Mutating a minibinder against an Ignisphaera aggregans endonuclease

The target was an endonuclease from Ignisphaera aggregans: MLKTLSEASIVESLYKKLASVGFTVYKNYRVLEYEIDVLALENGGSRPIIHVFEVKTRVKPRLIKQLYRRIPFSDYIYVVIPYTLLAHVYRKIERMFGIVIYYNDDFYIVKQPEFLNNGKNVCKIAIKFSEPSSCSFM

The starting minibinder was: EVLEPEDDEELIEALRELLEELRNNRFDFRHLRRYFPPPGGDDGPDRRRREAEFKEEEAQERELLRDMLEDLLREYERRRREREQ

This is the structural model for those sequences.
């Protein structure tokens, strides 16, 4: 039967899997007043493409608000959930957000996010709030 | 952080819908590695072998997802029956 999974263990697994496919990856990355569970940079040529992953083991009503707050600095936004939450979430997440499920120590995309083209703003926002490590990758 | 469970009937219907979408190849399910393919590596002679490997992996993963959703559907159906008794 399913074990109760911690968000931290899923974050660690996701970090390792994204790094293994070639992303530059950060865990628990601070942007503004938020801590992003996993931030991944894709080589996009002229600038990195910013992928933001929010990991949840339980779905609360304020999840949608949390995802919206990531829009100003993200190119792609995903919610990452254990597979047992898929039926609960699939119809409730806005089209712009992707869905990643965690199953058997691996990850699957079940809904693609839209490209928001806001990754160009991450350094501008980070500089404004004196978090220069947010821009070191740019 | 707990969301109240939805009605078991809603969850059962949602799972049946997902299974139907999967059967009709309308559900965009991909392993993370294939959604974000590794950089480089167009080694001409290995290309067809890699394509065949990807197709086999995709078929296995769709079977895995179907089995996973069917197991979850049976669990919710069992829960609903227990509540009705």
């Amino acid at each position: 039967m399913l074990k109760t999974l911690s968000e931290a263990s899923i974050v660690e697994s996701l970090y390792k899997k994204l790094a293994s496919v070639g992303f530059t990856v950060y865990k628990n990355y601070r942007v503004l007043e938020y801590e992003i569970d996993v931030l991944a940079l894709e080589n996009g040529g002229s600038r990195p493409i910013i992928h933001v992953f929010e990991v949840k083991t339980r779905v609360k009503p304020r999840l949608i608000k949390q995802l919206y707050r990531r829009i100003p600095f993200s190119d792609y936004i995903y919610v990452v959930i254990p597979y047992t939450l898929l039926a609960h979430v699939y119809r409730k997440i806005e089209r712009m957000f992707g869905i990643v499920i965690y199953y058997n120590d691996d990850f699957y995309i079940v809904k693609q996010p839209e490209f928001l083209n806001n990754g160009k703003n991450v350094c501008k926002i980070a500089i404004k709030f004196s978090e220069p490590s947010s821009c070191s990758f740019m | 952080e707990v969301l109240e469970p939805e009605d078991d009937e809603e969850l059962i219907e949602a799972l049946r819908e997902l299974l139907e979408e999967l059967r009709n190849n309308r559900f965009d399910f991909r392993h993370l590695r294939r959604y974000f393919p590794p950089p480089g590596g167009d080694d001409g002679p290995d290309r067809r072998r890699r394509e065949a490997e990807f197709k086999e992996e995709e078929a296995q993963e769709r079977e895995l997802l179907r089995d996973m959703l069917e197991d979850l559907l049976r669990e919710y159906e069992r829960r609903r029956r227990e509540r009705e008794q």

All structures and binding changes here were predicted by computer, not measured in the lab.

The first trial made E6H and L32E in the starting binder. Glu6 had no steady contact, while Leu32 packed against target Leu18, Phe107 and Ile109 and shared a backbone hydrogen bond with Phe107. Predicted affinity was far lower than for the incumbent, the best design so far. No reliable complex emerged, possibly because glutamate brought charge into a hydrophobic patch.

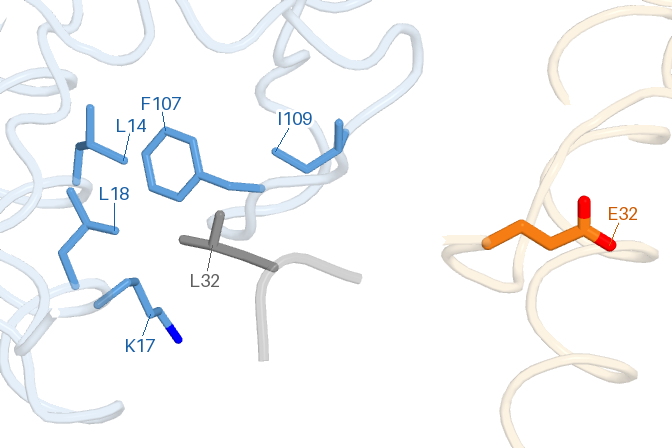
L32E on the earlier design's pose near target Leu18, Phe107 and Ile109, with the old side chain gray, the new orange and target residues blue. The close-ups each come from a single predicted structure, whose polar contacts are dashed; some don't hold up in repeat predictions, and the text doesn't count them.

Trial 2 combined E6R with L18A, shortening a first-helix leucine that lay against target Leu86 and Tyr90. With these changes, the binder was expected to bind worse. Its placement became uncertain; alanine may have been too small to cover that surface, though the arginine could have contributed.

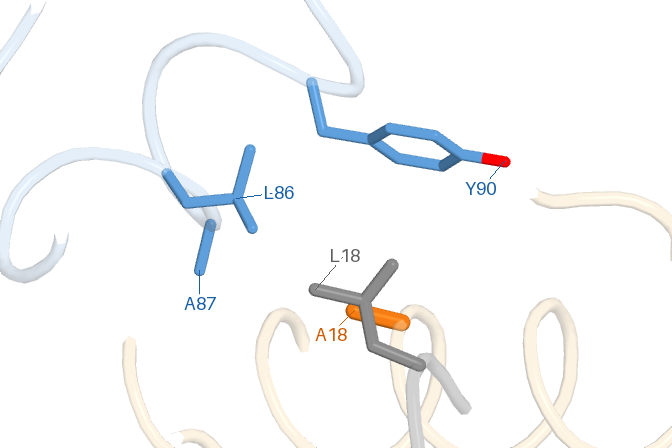
L18A beside target Leu86, Ala87 and Tyr90.

Trial 3 paired L3F with H31P. Leu3 grazed target His88, while His31 hydrogen-bonded to target Asp106 and packed against it and Tyr108. The modelled variant bound much as before, and the incumbent stayed. Phe3 only brushed target Lys60, and Pro31 kept just the Tyr108 contact, suggesting that the Asp106 bond was dispensable here.

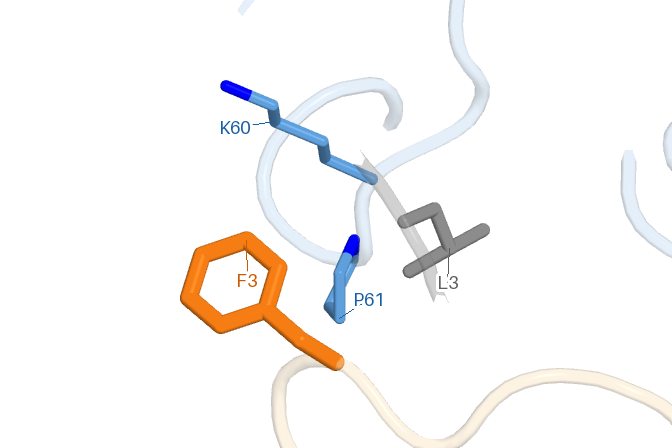
L3F near target Lys60 and Pro61.

Trial 4 made P37L, at a loop proline that scarcely reached target Val21. Judged against the incumbent, the predicted hold was firmer, and the mutation was kept. Leu37 packed against Val21, and binder Phe36 gained contact with target Phe53. The longer hydrophobic side chain probably filled space that proline could not.

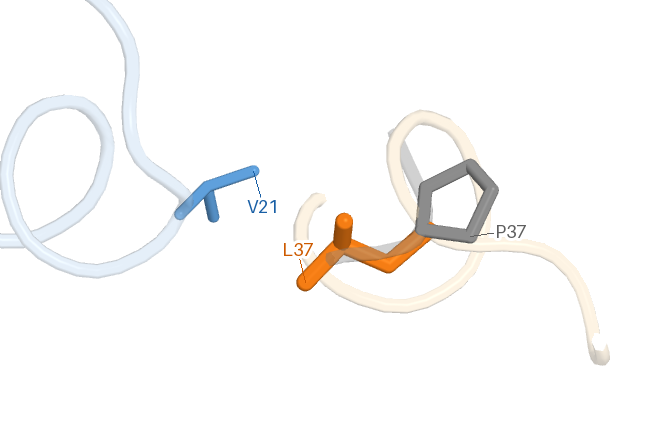
P37L beside target Val21.

Trial 5 introduced L18M and R30L. Binder Leu18 rested on target Leu86 and Tyr90, and Arg30 shared a backbone hydrogen bond with target Ile109. With both in place, computed binding was stronger, and the pair was carried forward. Those contacts persisted, and new ones included binder Ala14 against target Arg91. Flexible methionine may have fitted better, but neither mutation was tested alone.

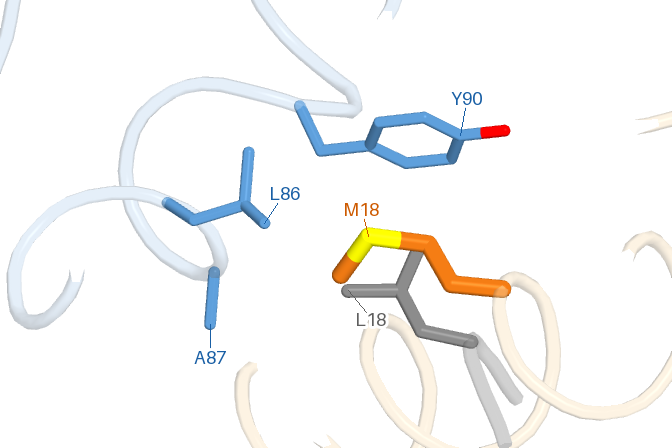
L18M beside target Leu86, Ala87 and Tyr90.

Trial 6 made R34P, at a second-helix arginine with no lasting target contact. Predicted affinity fell below the incumbent's. Pro34 skimmed target Val21, while binder His31 lost its hydrogen bond to target Asp106 and Leu32 its backbone bond to target Phe107. Proline lacks an amide hydrogen and restricts the backbone, so it likely distorted this stretch.

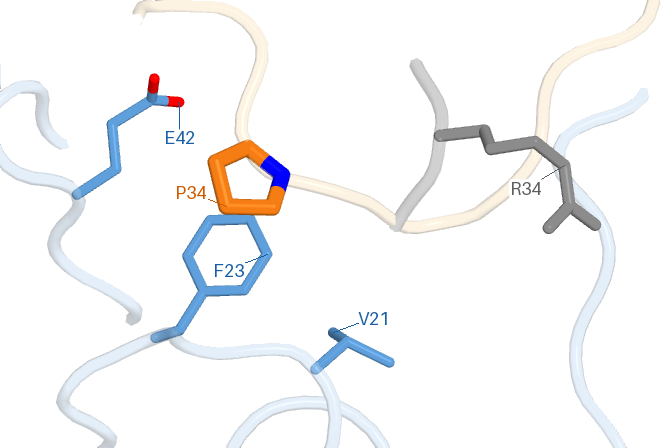
R34P near target Val21, Phe23 and Glu42.

Trial 7 made D28R, at a loop aspartate then in marginal contact with target Ile109, Val110 and Gln112. The binder was expected to bind equally well, leaving the incumbent in place. Arg28 still only brushed Ile109 and Val110, so charge seemed to matter little here.

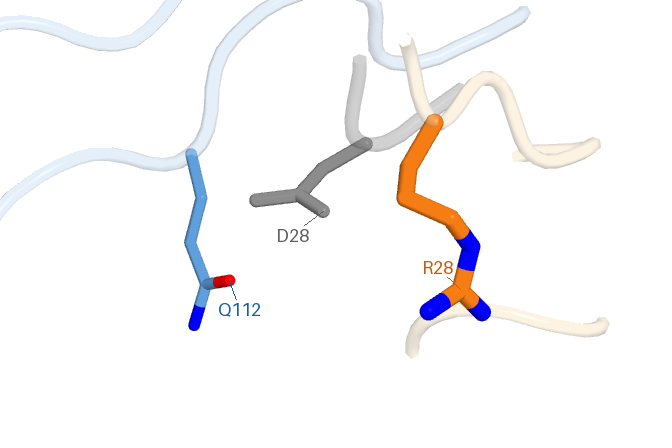
D28R beside target Gln112.

Trial 8 combined A14E and M68V. Ala14 touched target Arg91, and Met68, in the third helix, packed against target Tyr83, Ile101 and Tyr103. The variant was predicted to bind far more loosely, and it had no dependable docked position. Short, branched valine probably could not span methionine's patch, although the glutamate's effect was not separated.

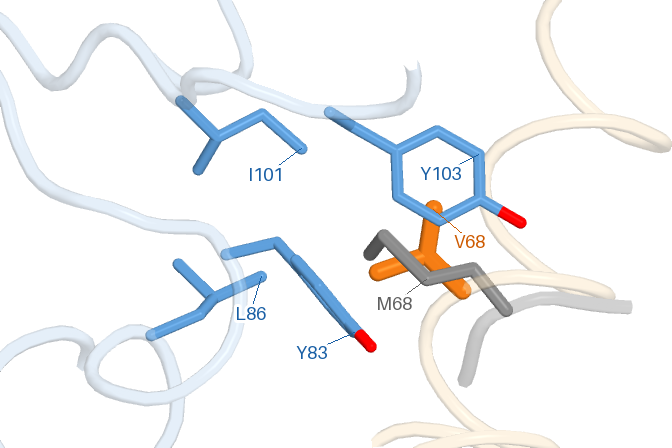
M68V among target Tyr83, Leu86, Ile101 and Tyr103.

Trial 9 made E1N and Y35R. Glu1 grazed target Lys60, and Tyr35 lay against target Tyr78, Ile109 and Gln112. The computed hold was neither firmer nor looser, so neither mutation was kept. Asn1 found no steady partner, and Arg35 packed only on Ile109, where its long aliphatic stem may have stood in for the ring.

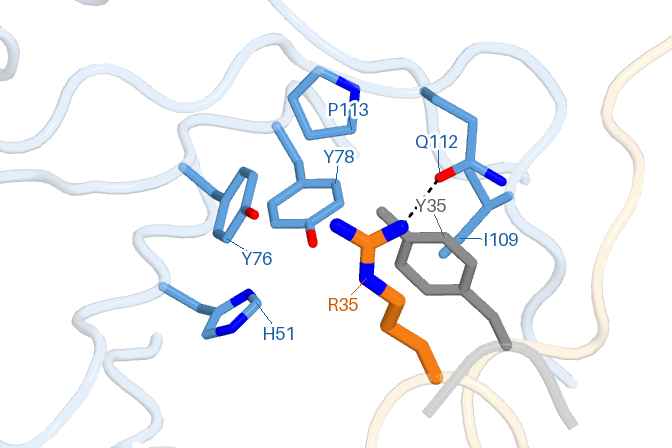
Y35R near target Tyr78, Ile109 and Gln112.

Trial 10 paired E6M with F27I. Glu6 still lacked a partner, whereas Phe27 packed against target Tyr90 and Val110. With both in place, modelled binding was stronger, and this became the incumbent. Ile27 barely reached those residues, but Met6 settled against target His88 and Lys92. Binder Leu3 gained packing on Lys92 and a backbone hydrogen bond to target Pro61. Methionine may have anchored the N-terminal loop, though its effect was not isolated.

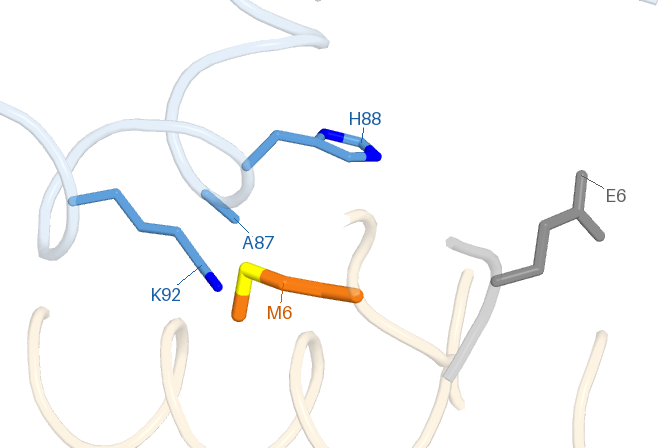
E6M near target Ala87, His88 and Lys92.

Trial 11 made L64W, enlarging a third-helix leucine that packed against target Tyr103 and Tyr108. Predicted affinity was lower than the incumbent's. Trp64 lost Tyr103 and only skimmed Tyr108, suggesting that the bulky ring did not fit where leucine had.

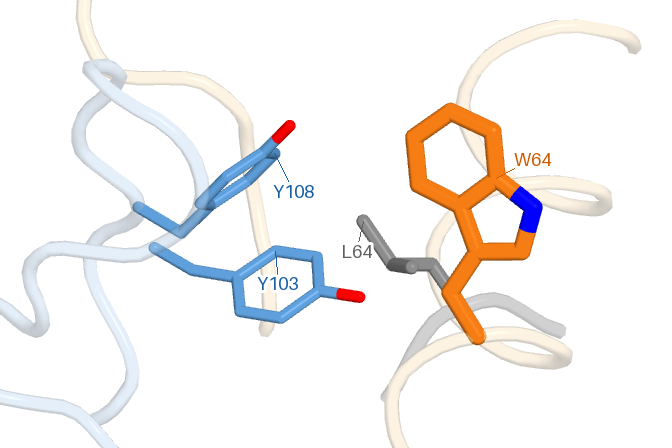
L64W beside target Tyr103 and Tyr108.

Trial 12 combined V2N with R34P. Val2 rested on target Pro61, and Arg34 had no steady contact. The binder was expected to bind far worse. Asn2 stayed on Pro61, and Pro34 met target Val21, Gly22, Phe23 and Glu42, but binder Leu3 lost packing on Pro61, Phe29 on target Ile101, and His31 its bond to target Asp106. The proline may have gained contacts by pulling other anchors away.

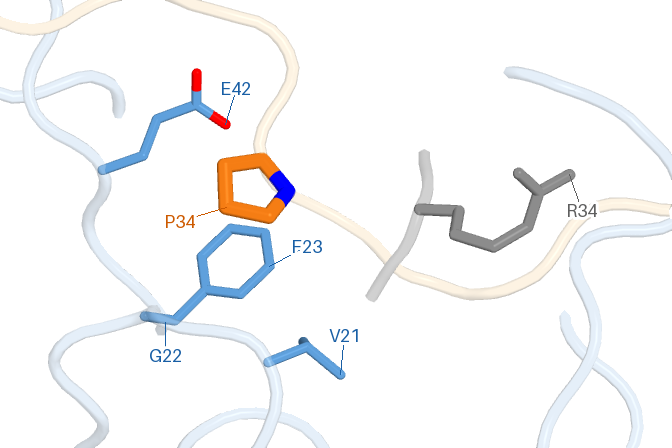
R34P near target Val21, Gly22, Phe23 and Glu42.

Trial 13 made R34P with Y35L, changing the unengaged arginine and the tyrosine on target Tyr78, Ile109 and Gln112. The modelled variant bound more loosely. Pro34 met target Phe23 and Glu42, and Leu35 moved to target Glu42, His51, Tyr76 and Pro113. Binder Leu3 and Phe29 again lost packing, so the second helix appeared to have shifted at a cost elsewhere.

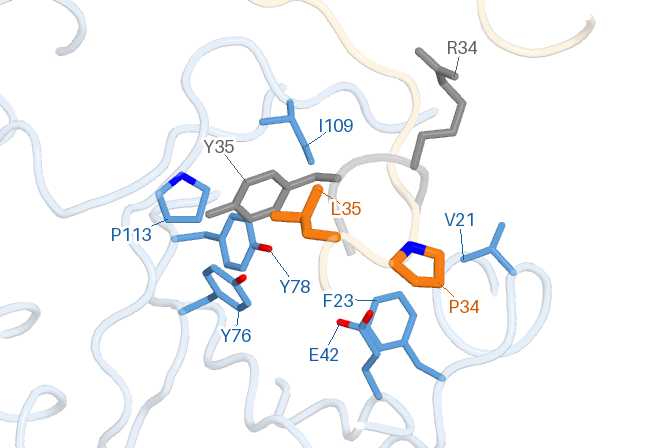
R34P and Y35L near target Val21, Phe23, Glu42, Tyr76, Tyr78, Ile109 and Pro113.

Trial 14 made E1Q, at the terminal glutamate, which now lay against target Ile64 and Tyr68. The predicted hold was essentially unchanged, and the incumbent remained. Gln1 made only light contact with target Pro61, Ile64 and Lys65, suggesting that glutamate's charge and packing added little.

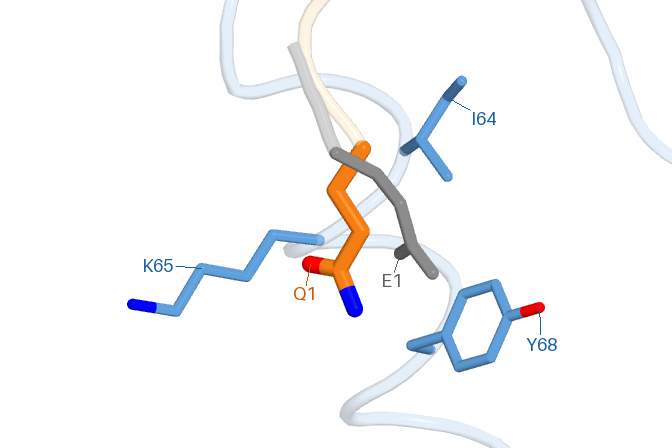
E1Q beside target Ile64, Lys65 and Tyr68.

Trial 15 paired R34P with E63V, in the third helix; neither original residue touched the target steadily. With both in place, computed binding was far weaker. Neither replacement found a partner, and binder Leu3, Phe29 and His31 lost packing. Backbone distortion was again plausible, perhaps compounded by valine's poor fit in helices.

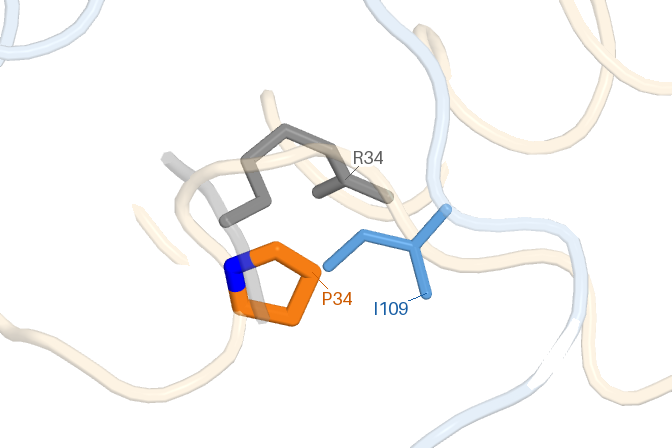
R34P with target Ile109.

Trial 16 combined E1N and A14E. Glu1 packed against target Ile64 and Tyr68, while Ala14 now only grazed target Ala87. Predicted affinity was higher, and the variant became the incumbent. Asn1 made only glancing contacts, but Glu14 packed against target Ala87 and Arg91 and formed a salt bridge with the arginine. That charge pairing was the likelier cause, though untested alone, and it pointed toward M68V as the problem in trial 8.

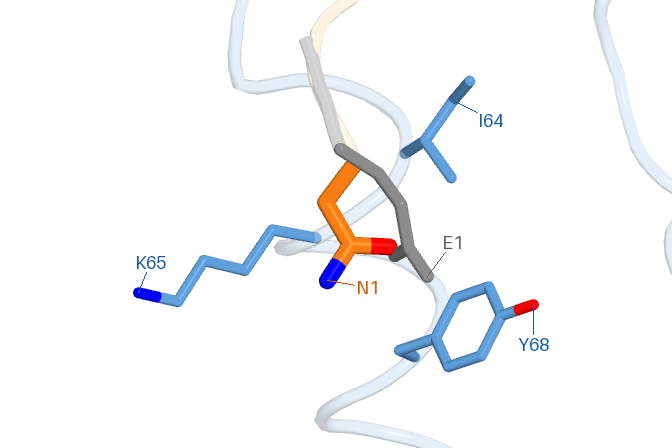
E1N beside target Ile64, Lys65 and Tyr68.

Trial 17 made E4W and M6W. Glu4 hydrogen-bonded through its backbone to target Lys92, and Met6 packed against target His88 and Lys92. The binder was expected to bind worse. Trp4 lay on target Pro61, Trp6 kept only Lys92, and binder Leu3 lost its packing and backbone bond to Pro61. The large rings probably crowded the loop out of position.

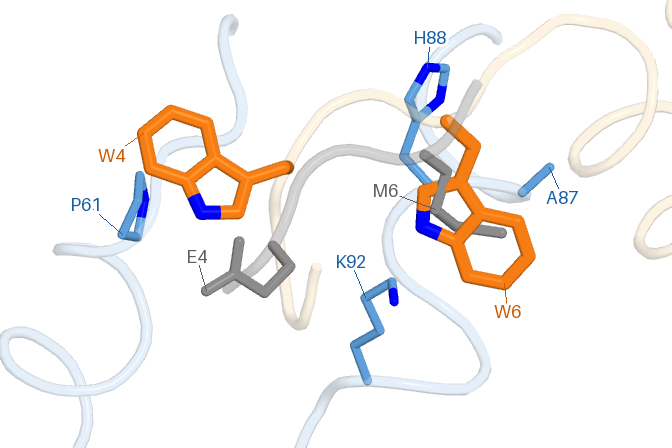
E4W and M6W near target Pro61, Ala87, His88 and Lys92.

The best design came from trial 16, carried E1N, E6M, A14E, L18M, F27I, R30L and P37L, and was predicted to bind far better than the start: NVLEPMDDEELIEELREMLEELRNNRIDFLHLRRYFLPPGGDDGPDRRRREAEFKEEEAQERELLRDMLEDLLREYERRRREREQ

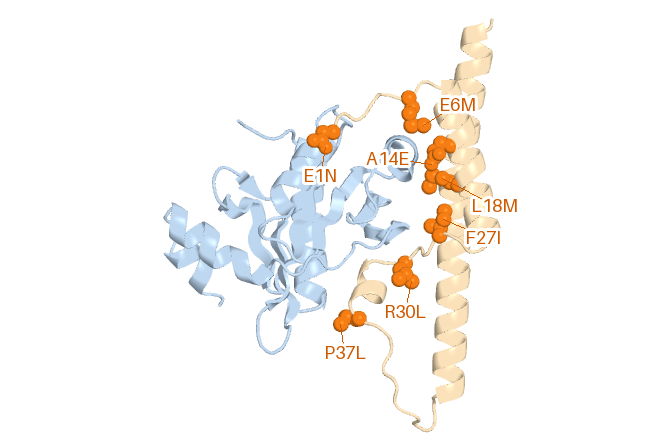
The final complex, with the target pale blue, the binder pale orange and side chains that differ from the start as orange spheres.

For this target, the predictions favored hydrophobic side chains of matched size: binder Met18 on target Leu86 and Tyr90, Leu32 on target Phe107, Leu37 on target Val21, Leu64 on target Tyr103 and Tyr108, and Met68 on target Tyr83, Ile101 and Tyr103. The aromatic binder residues Phe29 and Phe36, never mutated, covered target Ile101, Tyr108 and Val110, and target Leu18, Phe23, His51 and Phe53, respectively. Binder Leu3 and Met6 held the N-terminal loop near target Pro61, His88 and Lys92.

The favored polar contacts were salt bridges from binder Glu14 and Glu21 to target Arg91, and backbone hydrogen bonds from binder positions 3, 30 and 32 to target Pro61, Ile109 and Phe107. Binder position 28 tolerated a charge reversal. The predictions argued against proline at 34 and tryptophan at 64 and, less certainly because these came in pairs, against glutamate at 32, shortened side chains at 18 or 68, and tryptophans at 4 and 6.